The target is a surface-adhesin protein E-like domain-containing protein from Acinetobacter.

Target sequence: MKKIILICITTMLSQYALAENWKFIVKDEDGSFYLDTDRIVKKDKTVNYWAKFVADADSEELDMKKGDYTLSHNLDQCADRTTNITLVEDYKKNGQLINSDPQDSDPSNIDDDEINLAFFKVVCK

Starting minibinder sequence: MREEEKIVREVVKIILKYAEELSESDIKFVIRFLIAYLRGNPGSPSNILLYKGEKNFKKKYPEIFEELLEILE

The predicted pose of the binder on its target:
């Protein structure tokens, strides 16, 4: 009884720790993109958000196995219609962090990129 | 501008020069990278796919990537 209760609690905590508030935004031939709706930070005309990409298959081009995922922290300038990455985190499917890479990227135009535009339409409403 | 046509030709020459080394997915990256450049998004990845593709290509083919940068600035 006590061991079974402890196992159930540990399992629920593990699932709860992996439970994220990710909204599907767009799919590409390589995988699926999600937005964390709990970490959208709006200030004036600027929006910070977290994007997640999950590989739907093994990809040599991306150096990812099916189920591996990458998070990016993006900064959108809603009036200028630009975006840039400020941080990238690479994960194995099991949640192991492989890489954490701060970025000092220049802003890029959103309108010429279907993925960036899909996020913009949600966060810069 | 010397012409998007000249830049496209130079990138195609890189692809042909290294055709025995580059896989289909490597060539897909090179094309995606060229398109991002032509759309005015040079050198700074704005989304995860551009970031991951560039990072992996640089790791696999650092000298080829340098040749691409020389063409694209």
């Amino acid at each position: 009884m006590k061991k079974i209760i402890l196992i159930c609690i540990t399992t629920m905590l593990s699932q709860y720790a992996l439970a994220e508030n990710w909204k599907f935004i767009v799919k590409d031939e390589d995988g699926s993109f999600y937005l964390d709706t709990d970490r959208i930070v709006k200030k004036d005309k600027t929006v910070n958000y977290w994007a997640k990409f999950v590989a739907d298959a093994d990809s040599e081009e991306l150096d990812m196995k099916k189920g591996d995922y990458t998070l990016s922290h993006n900064l959108d300038q809603c009036a200028d219609r630009t975006t840039n990455i400020t941080l990238v985190e690479d994960y194995k499917k099991n949640g192991q962090l492989i890489n954490s890479d701060p970025q000092d990227s220049d802003p890029s135009n959103i309108d010429d990129d279907e993925i960036n535009l899909a996020f913009f339409k949600v966060v810069c409403k | 501008m010397r012409e998007e046509e000249k830049i496209v030709r130079e990138v195609v020459k890189i692809i042909l020069k290294y055709a025995e080394e580059l896989s289909e997915s490597d060539i897909k990256f090179v094309i995606r990278f060229l398109i991002a450049y032509l759309r005015g998004n040079p050198g700074s990845p704005s989304n995860i796919l551009l970031y991951k593709g560039e990072k992996n290509f640089k790791k696999k083919y650092p000298e080829i990537f340098e040749e691409l940068l020389e063409i694209l600035e």

All structures and binding outcomes here are computed, and none has been tested in the lab.

## Trial 1: Positions 44 and 52

The starting design is the first template, meaning the best design so far. Changing S to N at position 44 and K to G at position 52 gives a far poorer predicted binder. In the template, loop residue S44 hydrogen-bonds to the backbone of target D106, while K52 in helix 3 lies against target L62 and M64 and forms a salt bridge with D90. Glycine has no side chain for either job, a plausible cost, but the variant cannot be placed reliably on the target.

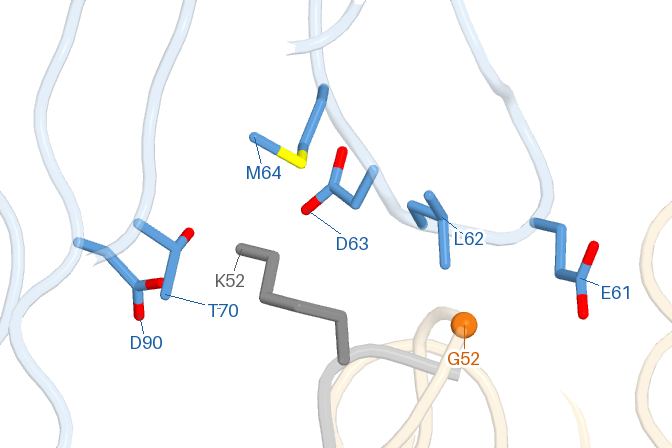
K to G at position 52, overlaid on the template's pose near target L62, M64 and D90, with the old side chain gray, the new residue orange and target residues blue. Dashes in these pictures mark polar contacts in a single prediction; only those that persist from model to model count as bonds in the text.

## Trial 2: Positions 46 and 48

With S to T at position 46 and I to F at position 48, the design falls far behind in the prediction. Binder S46 hydrogen-bonds to target N74 and N116, and binder I48 nestles among target F33, F53, T70 and S72. A rigid ring may fit poorly there, though no dependable model of the new complex emerges.

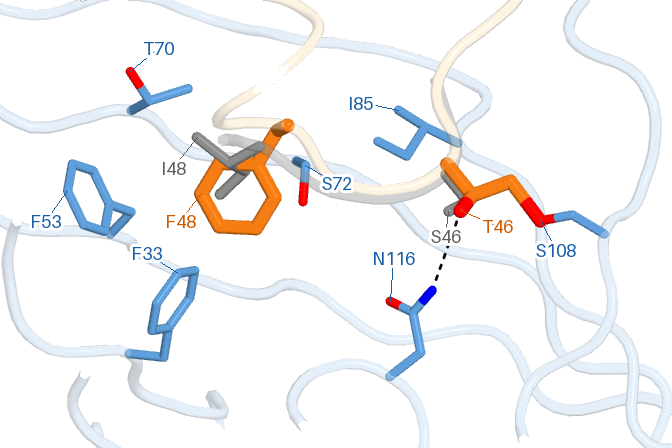
I to F at position 48 and S to T at position 46, with target F33, F53 and N116.

## Trial 3: Positions 45 and 56

Substituting P to L at position 45 and N to A at position 56 worsens predicted binding. The loop's proline only grazes the target, whereas leucine reaches target Y49, A51, N74 and F119. Alanine, however, gives up the asparagine's hydrogen bonding to the backbone of target E60 and E61, which may outweigh the added packing.

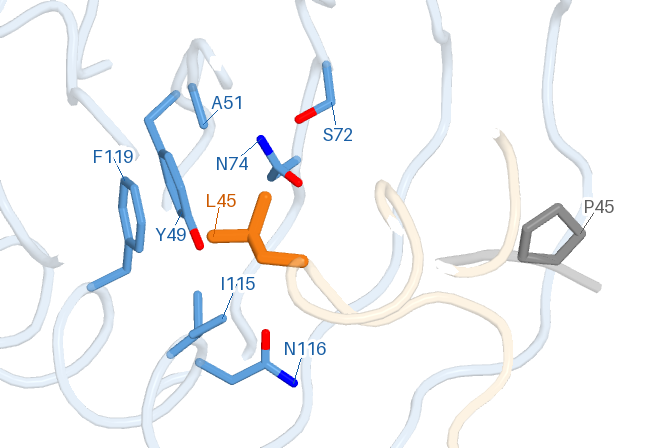
P to L at position 45 near target Y49, N74 and F119, with the old binder overlaid on the new pose.

## Trial 4: Positions 48 and 52

A variant with I to T at position 48 and K to Q at position 52 is expected to be a much weaker binder. Its placement is uncertain, so only the old contacts offer clues. Threonine brings less hydrocarbon to target F33 and F53, and neutral glutamine cannot form a salt bridge with target D90.

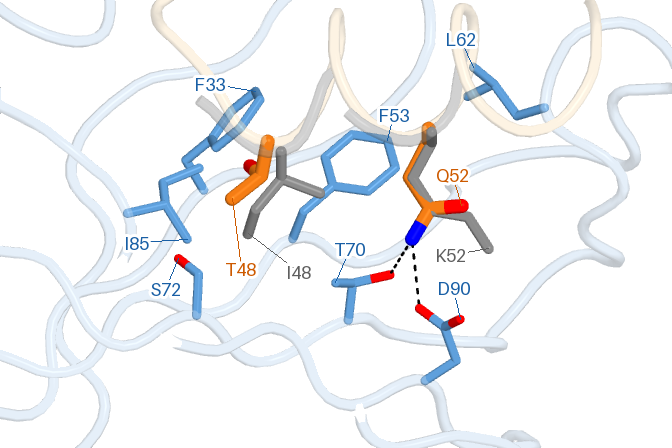
I to T at position 48 and K to Q at position 52, with target F33, F53 and D90.

## Trial 5: Positions 28 and 56

After K to R at position 28 and N to H at position 56, the modelled interface deteriorates. The arginine in helix 2 keeps the salt bridges to target E29, D30 and E61. Histidine still hydrogen-bonds to the backbone of target E60, but loses the bond to E61 and the contact with D63. The binder's loop also loses contacts, so the cost may be spread out.

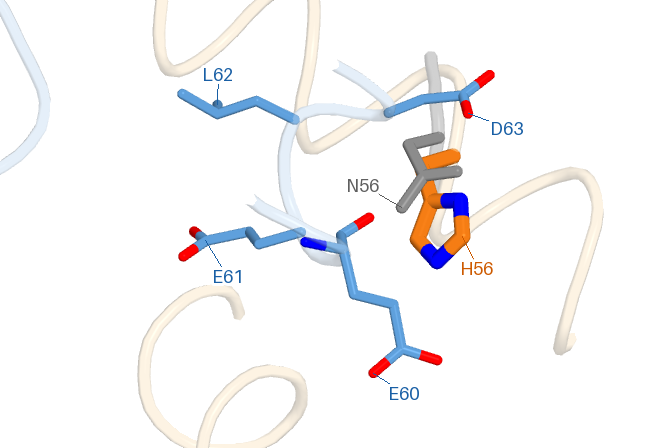
N to H at position 56, beside target E60, E61, L62 and D63.

## Trial 6: Positions 47 and 51

Pairing N to S at position 47 with Y to Q at position 51 yields a poorer predicted binder. Serine drops the hydrogen bond to target D113. The tyrosine rests on target V88, D101 and Q103 and hydrogen-bonds to N99 and D101, while glutamine retains only V88. The binder shifts on the target, perhaps because these anchors are gone.

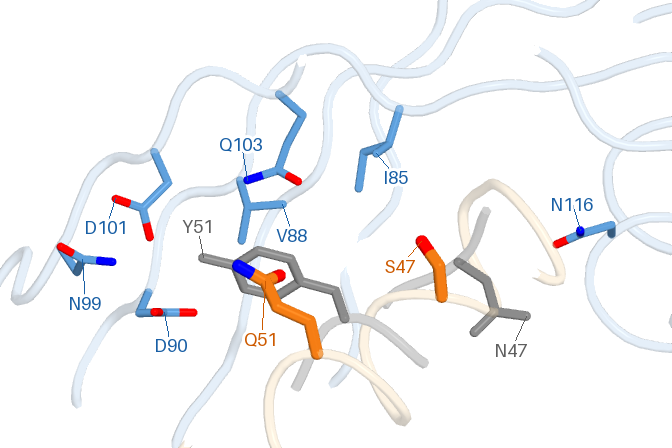
Y to Q at position 51 and N to S at position 47, with target I85, V88 and D101.

## Trial 7: Positions 45 and 55

The design with P to Y at position 45 and K to L at position 55 is predicted to bind worse. Neither new side chain finds a lasting partner. The lysine's salt bridge to target D90 disappears, as does the backbone hydrogen bond from binder S46 to target N74, apparently with too little in return.

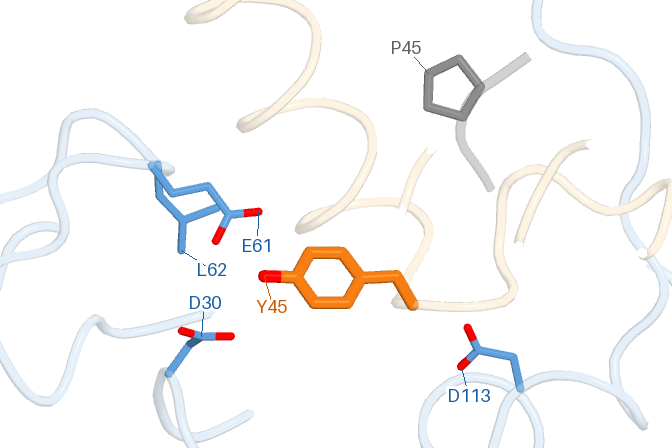
P to Y at position 45, with target D30, E61, L62 and D113 and the old binder overlaid on the new pose.

## Trial 8: Positions 25 and 46

With S to A at position 25 and S to R at position 46, the design comes out ahead in the prediction. Alanine trades a hydrogen bond to target E60 for packing against it. Arginine lies along target S108 and bonds to N116 through its own backbone, leaving the serine's link to target N74 behind. These contacts do not clearly explain the gain. Both substitutions enter the template.

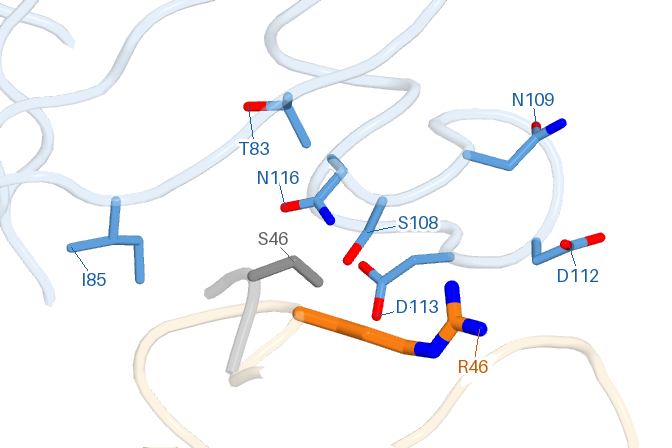
S to R at position 46, near target S108, D112, D113 and N116.

## Trial 9: Positions 28 and 51

Changing K to N at position 28 and Y to M at position 51 makes predicted binding much worse. Asparagine lacks the charge that pairs with target D30 and E61, and methionine lacks the ring and hydroxyl that meet target V88, D101 and Q103. Either loss could matter, but there is no trustworthy bound structure to inspect.

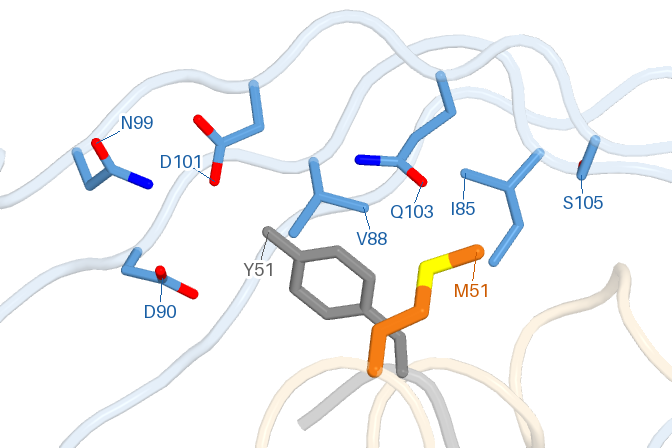
Y to M at position 51, with target V88, D101 and Q103.

## Trial 10: Positions 49 and 51

Following L to I at position 49 and Y to R at position 51, the modelled interface deteriorates sharply. Isoleucine keeps the leucine's contacts with target F33, F53 and L62 but misses I115. Arginine engages target Q103 and abandons V88 and D101, suggesting that this strand surface suits a flat ring better than a flexible, charged chain.

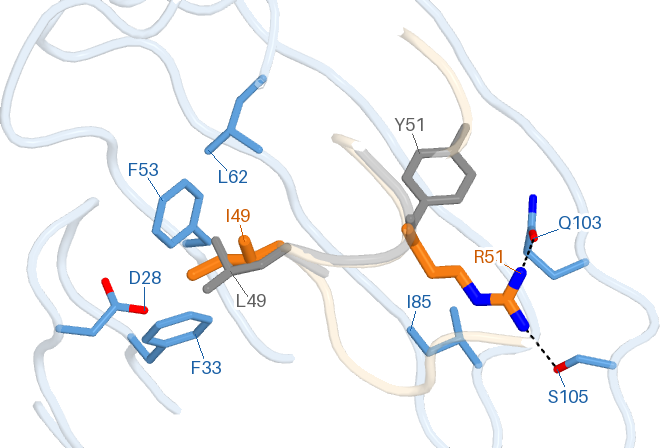
L to I at position 49 and Y to R at position 51, with target F33, F53, L62 and Q103.

## Trial 11: Positions 46 and 49

Combining R to S at position 46 with L to P at position 49 produces a better predicted binder. Proline, near the start of helix 3, still touches target F33, F53 and L62. The restored serine leaves target S108 to hydrogen-bond with D113 and take over the leucine's contact with I115.

Nearby, binder G43 gains a backbone-to-backbone hydrogen bond with target I85, binder S44 bonds to target N116, and binder P45 meets target Y49. The compact, rigid proline may help seat this loop. The new template carries A25 and P49, with serine back at 46.

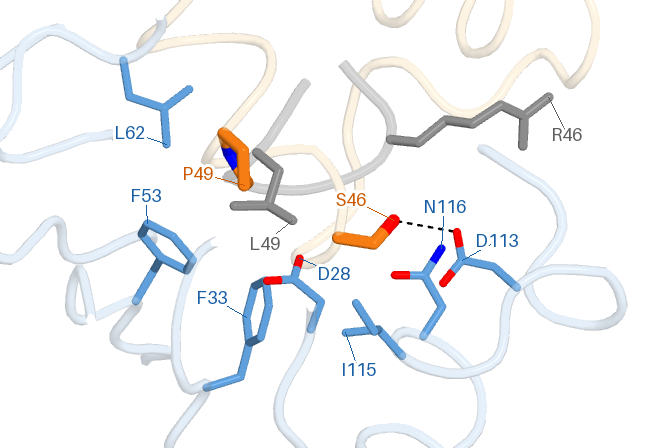
L to P at position 49 and R to S at position 46, with target F33, F53, D113 and I115.

## Trial 12: Positions 14 and 49

The variant with I to K at position 14 and P to L at position 49 comes out behind in the prediction. Leucine adds contacts with target D28 and I115, yet the loop loses its new links to target I85, N116 and Y49. Position 14, in helix 1, has no consistent target contact either way. That points to proline as the loop's organizer, although lysine could also disturb the binder's fold.

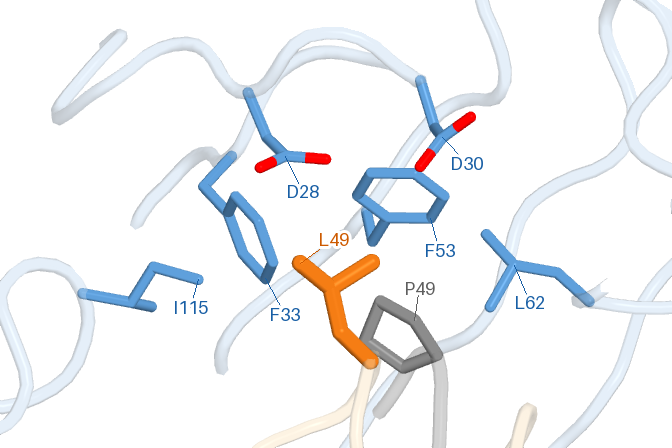
P to L at position 49, among target D28, F33, F53, L62 and I115.

## Trial 13: Positions 29 and 45

Substituting F to Y at position 29 and P to L at position 45 is expected to give a far weaker binder. Tyrosine leans on target E61 just as phenylalanine does. Leucine keeps target N74 and F119 but exchanges Y49 and T83 for I115 and a backbone bond to N116. This trade hardly explains so large a drop, and lost loop rigidity may contribute.

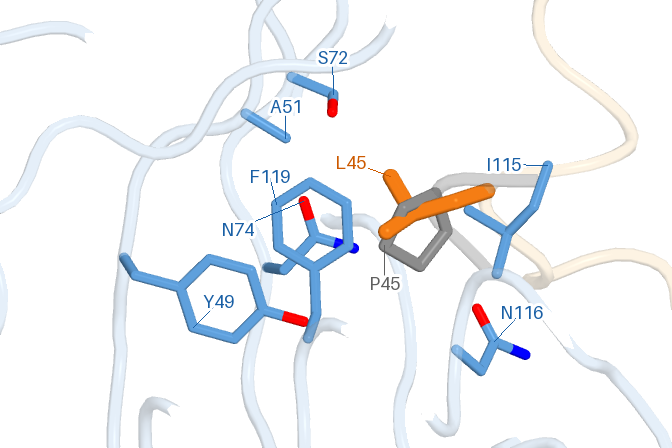
P to L at position 45, with target Y49, N74, I115 and F119.

## Trial 14: Positions 48 and 51

With I to W at position 48 and Y to L at position 51, the design is predicted to bind far worse. Tryptophan spreads beyond the isoleucine's site to target I85 and V88 and hydrogen-bonds to T70. Leucine only brushes target V88 and Q103, where tyrosine sits firmly. The bulky tryptophan may alter how helix 3 sits, and its wider reach does not rescue the pair.

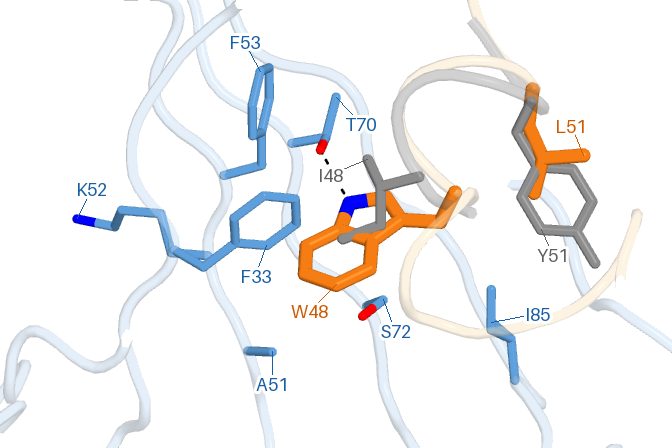
I to W at position 48 and Y to L at position 51, with target F33, F53, T70 and I85.

## Trial 15: Positions 32 and 45

Changing R to N at position 32 and P to I at position 45 leaves a poorer predicted binder. Isoleucine keeps most of the proline's partners and adds target F33 and A51. The short, neutral asparagine loses the arginine's salt bridges to target D30 and E61, a likely cost beside such an acidic patch.

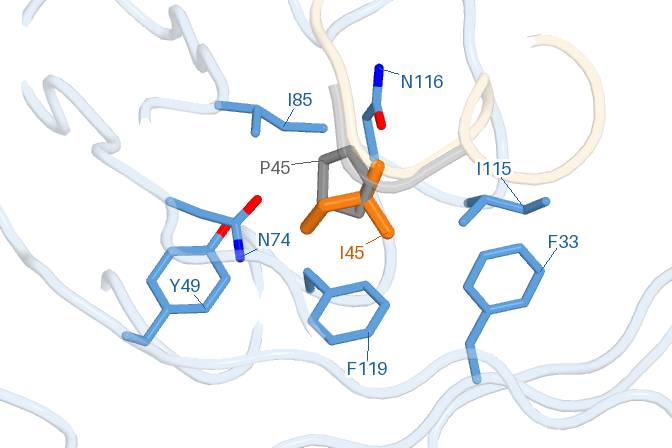
P to I at position 45, with target F33, Y49, N74 and F119.

## Trial 16: Positions 41 and 46

After N to L at position 41 and S to T at position 46, the modelled interface deteriorates. Binder residue 41 moves from target S108 to D112, while threonine leaves target D113 and I115 for S108. The backbone bond between binder G43 and target I85 also goes, suggesting that one or both substitutions unseat the loop.

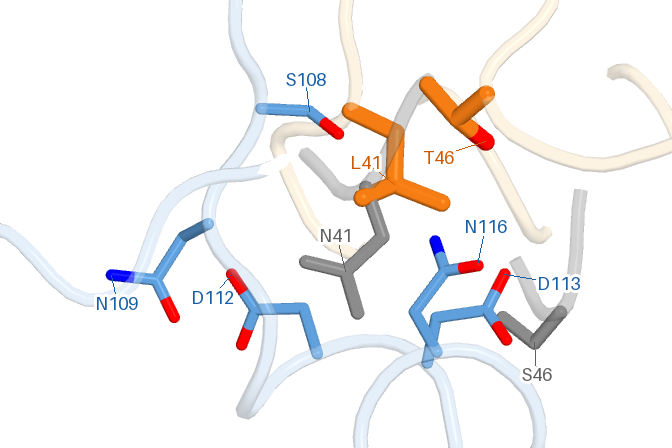
S to T at position 46 and N to L at position 41 near target S108, D112 and D113, with the old binder overlaid on the new pose.

## Trial 17: Positions 52 and 53

Together, K to R at position 52 and G to Y at position 53 put the design far behind in the prediction. Arginine preserves the lysine's contacts and adds hydrogen bonds to the backbone of target L62 and D63. Tyrosine bonds to target D30 and presses on E61 and L62, which glycine scarcely reaches. These gains do not explain the result, though the ring may hinder the helix's close approach.

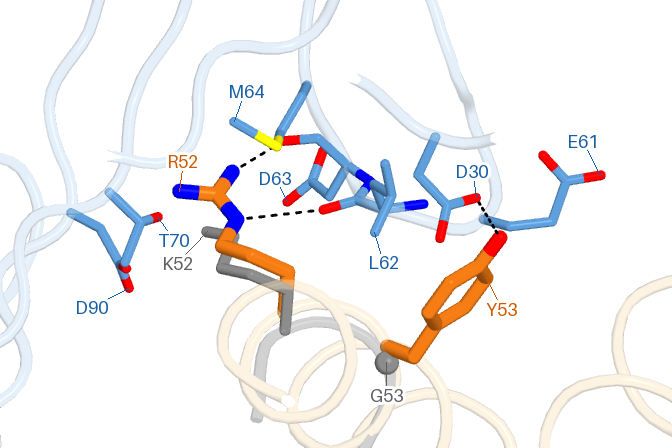
K to R at position 52 and G to Y at position 53, with target D30, E61, L62 and D63.

## Trial 18: Positions 49 and 60

A design carrying P to I at position 49 and K to R at position 60 is a much poorer predicted binder. Isoleucine keeps the proline's partners and adds target D28, but the loop loses its backbone bond to target I85, as in trial 12. Arginine fails to keep the lysine's salt bridge to target E60, so both substitutions may contribute.

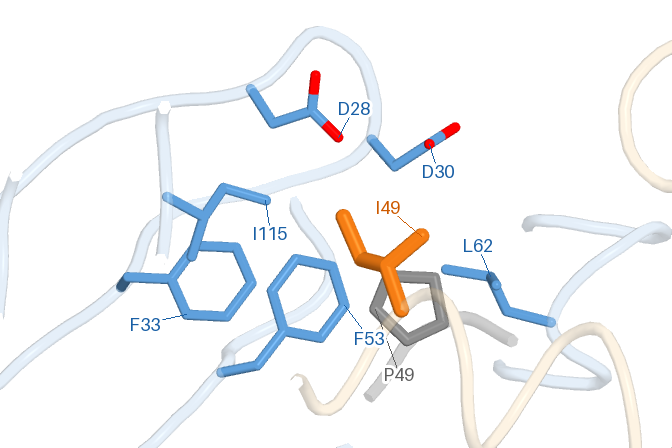
P to I at position 49, among target D28, F33, F53 and L62.

## Trial 19: Positions 52 and 55

With K to R at position 52 and K to Y at position 55, the modelled interface improves. Both lysines' salt bridges to target D90 are lost. Arginine instead pairs with target D63 and D68, while tyrosine rests on target I98 and N99. Binder G53 gains a backbone-to-backbone hydrogen bond with target L62. Since trial 17 shares this arginine, its value may depend on its neighbors. Both substitutions are kept.

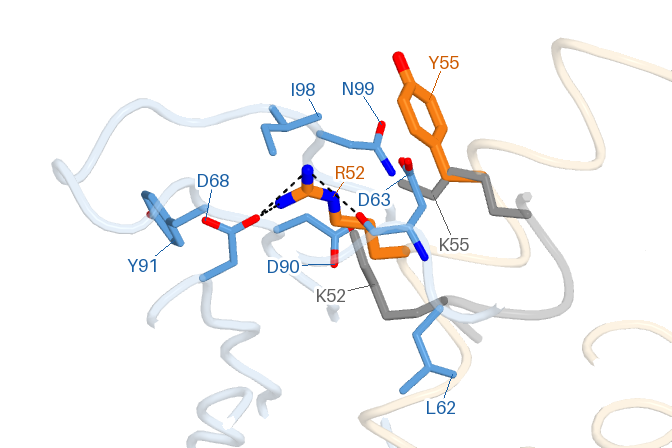
K to R at position 52 and K to Y at position 55, with target D63, D68, I98 and N99.

## The final design

The design from trial 19 is the best overall and is expected to be a far stronger binder than the start, with a confidently modelled interface. It carries S to A at position 25, L to P at position 49, K to R at position 52 and K to Y at position 55.

Final sequence: MREEEKIVREVVKIILKYAEELSEADIKFVIRFLIAYLRGNPGSPSNIPLYRGEYNFKKKYPEIFEELLEILE

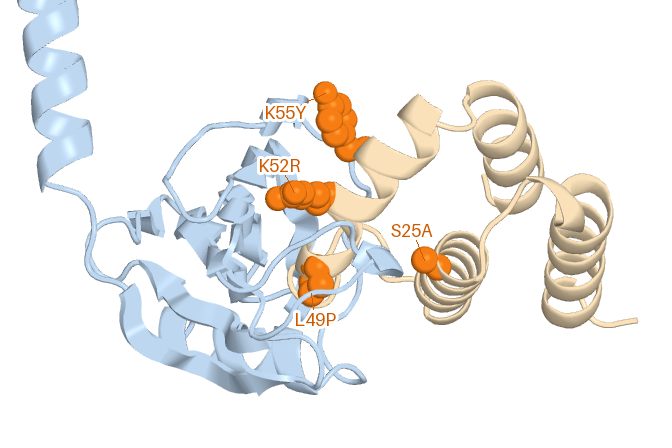
The final complex, with the target pale blue, the binder pale orange and side chains that differ from the start as orange spheres.

## What this target wants

The predictions favor compact nonpolar residues at the start of helix 3, with binder I48 and P49 against target F33 and F53. Farther along, they favor Y51 lying on target V88 and Q103, and the pair R52 and Y55, which reaches acidic target D63 and D68 and covers I98. Glycine at 53 appears to let the backbones meet.

In the binder's loop, the preferred arrangement has G43 bonded to target I85, P45 against target F119, and small, polar S44 and S46 bonding to target N116, with S46 also reaching D113. On helix 2, positive K28 and R32 suit the acidic patch around target D30 and E61.

The predictions argue against aromatic bulk at binder positions 48 and 53, replacing P45, P49, Y51 or N56, and removing the charge at 28 or 32. Because substitutions come in pairs, each of these preferences is an inference. Across the trials, a well-seated loop and close backbone contacts seem to matter more than how much surface a larger side chain can touch.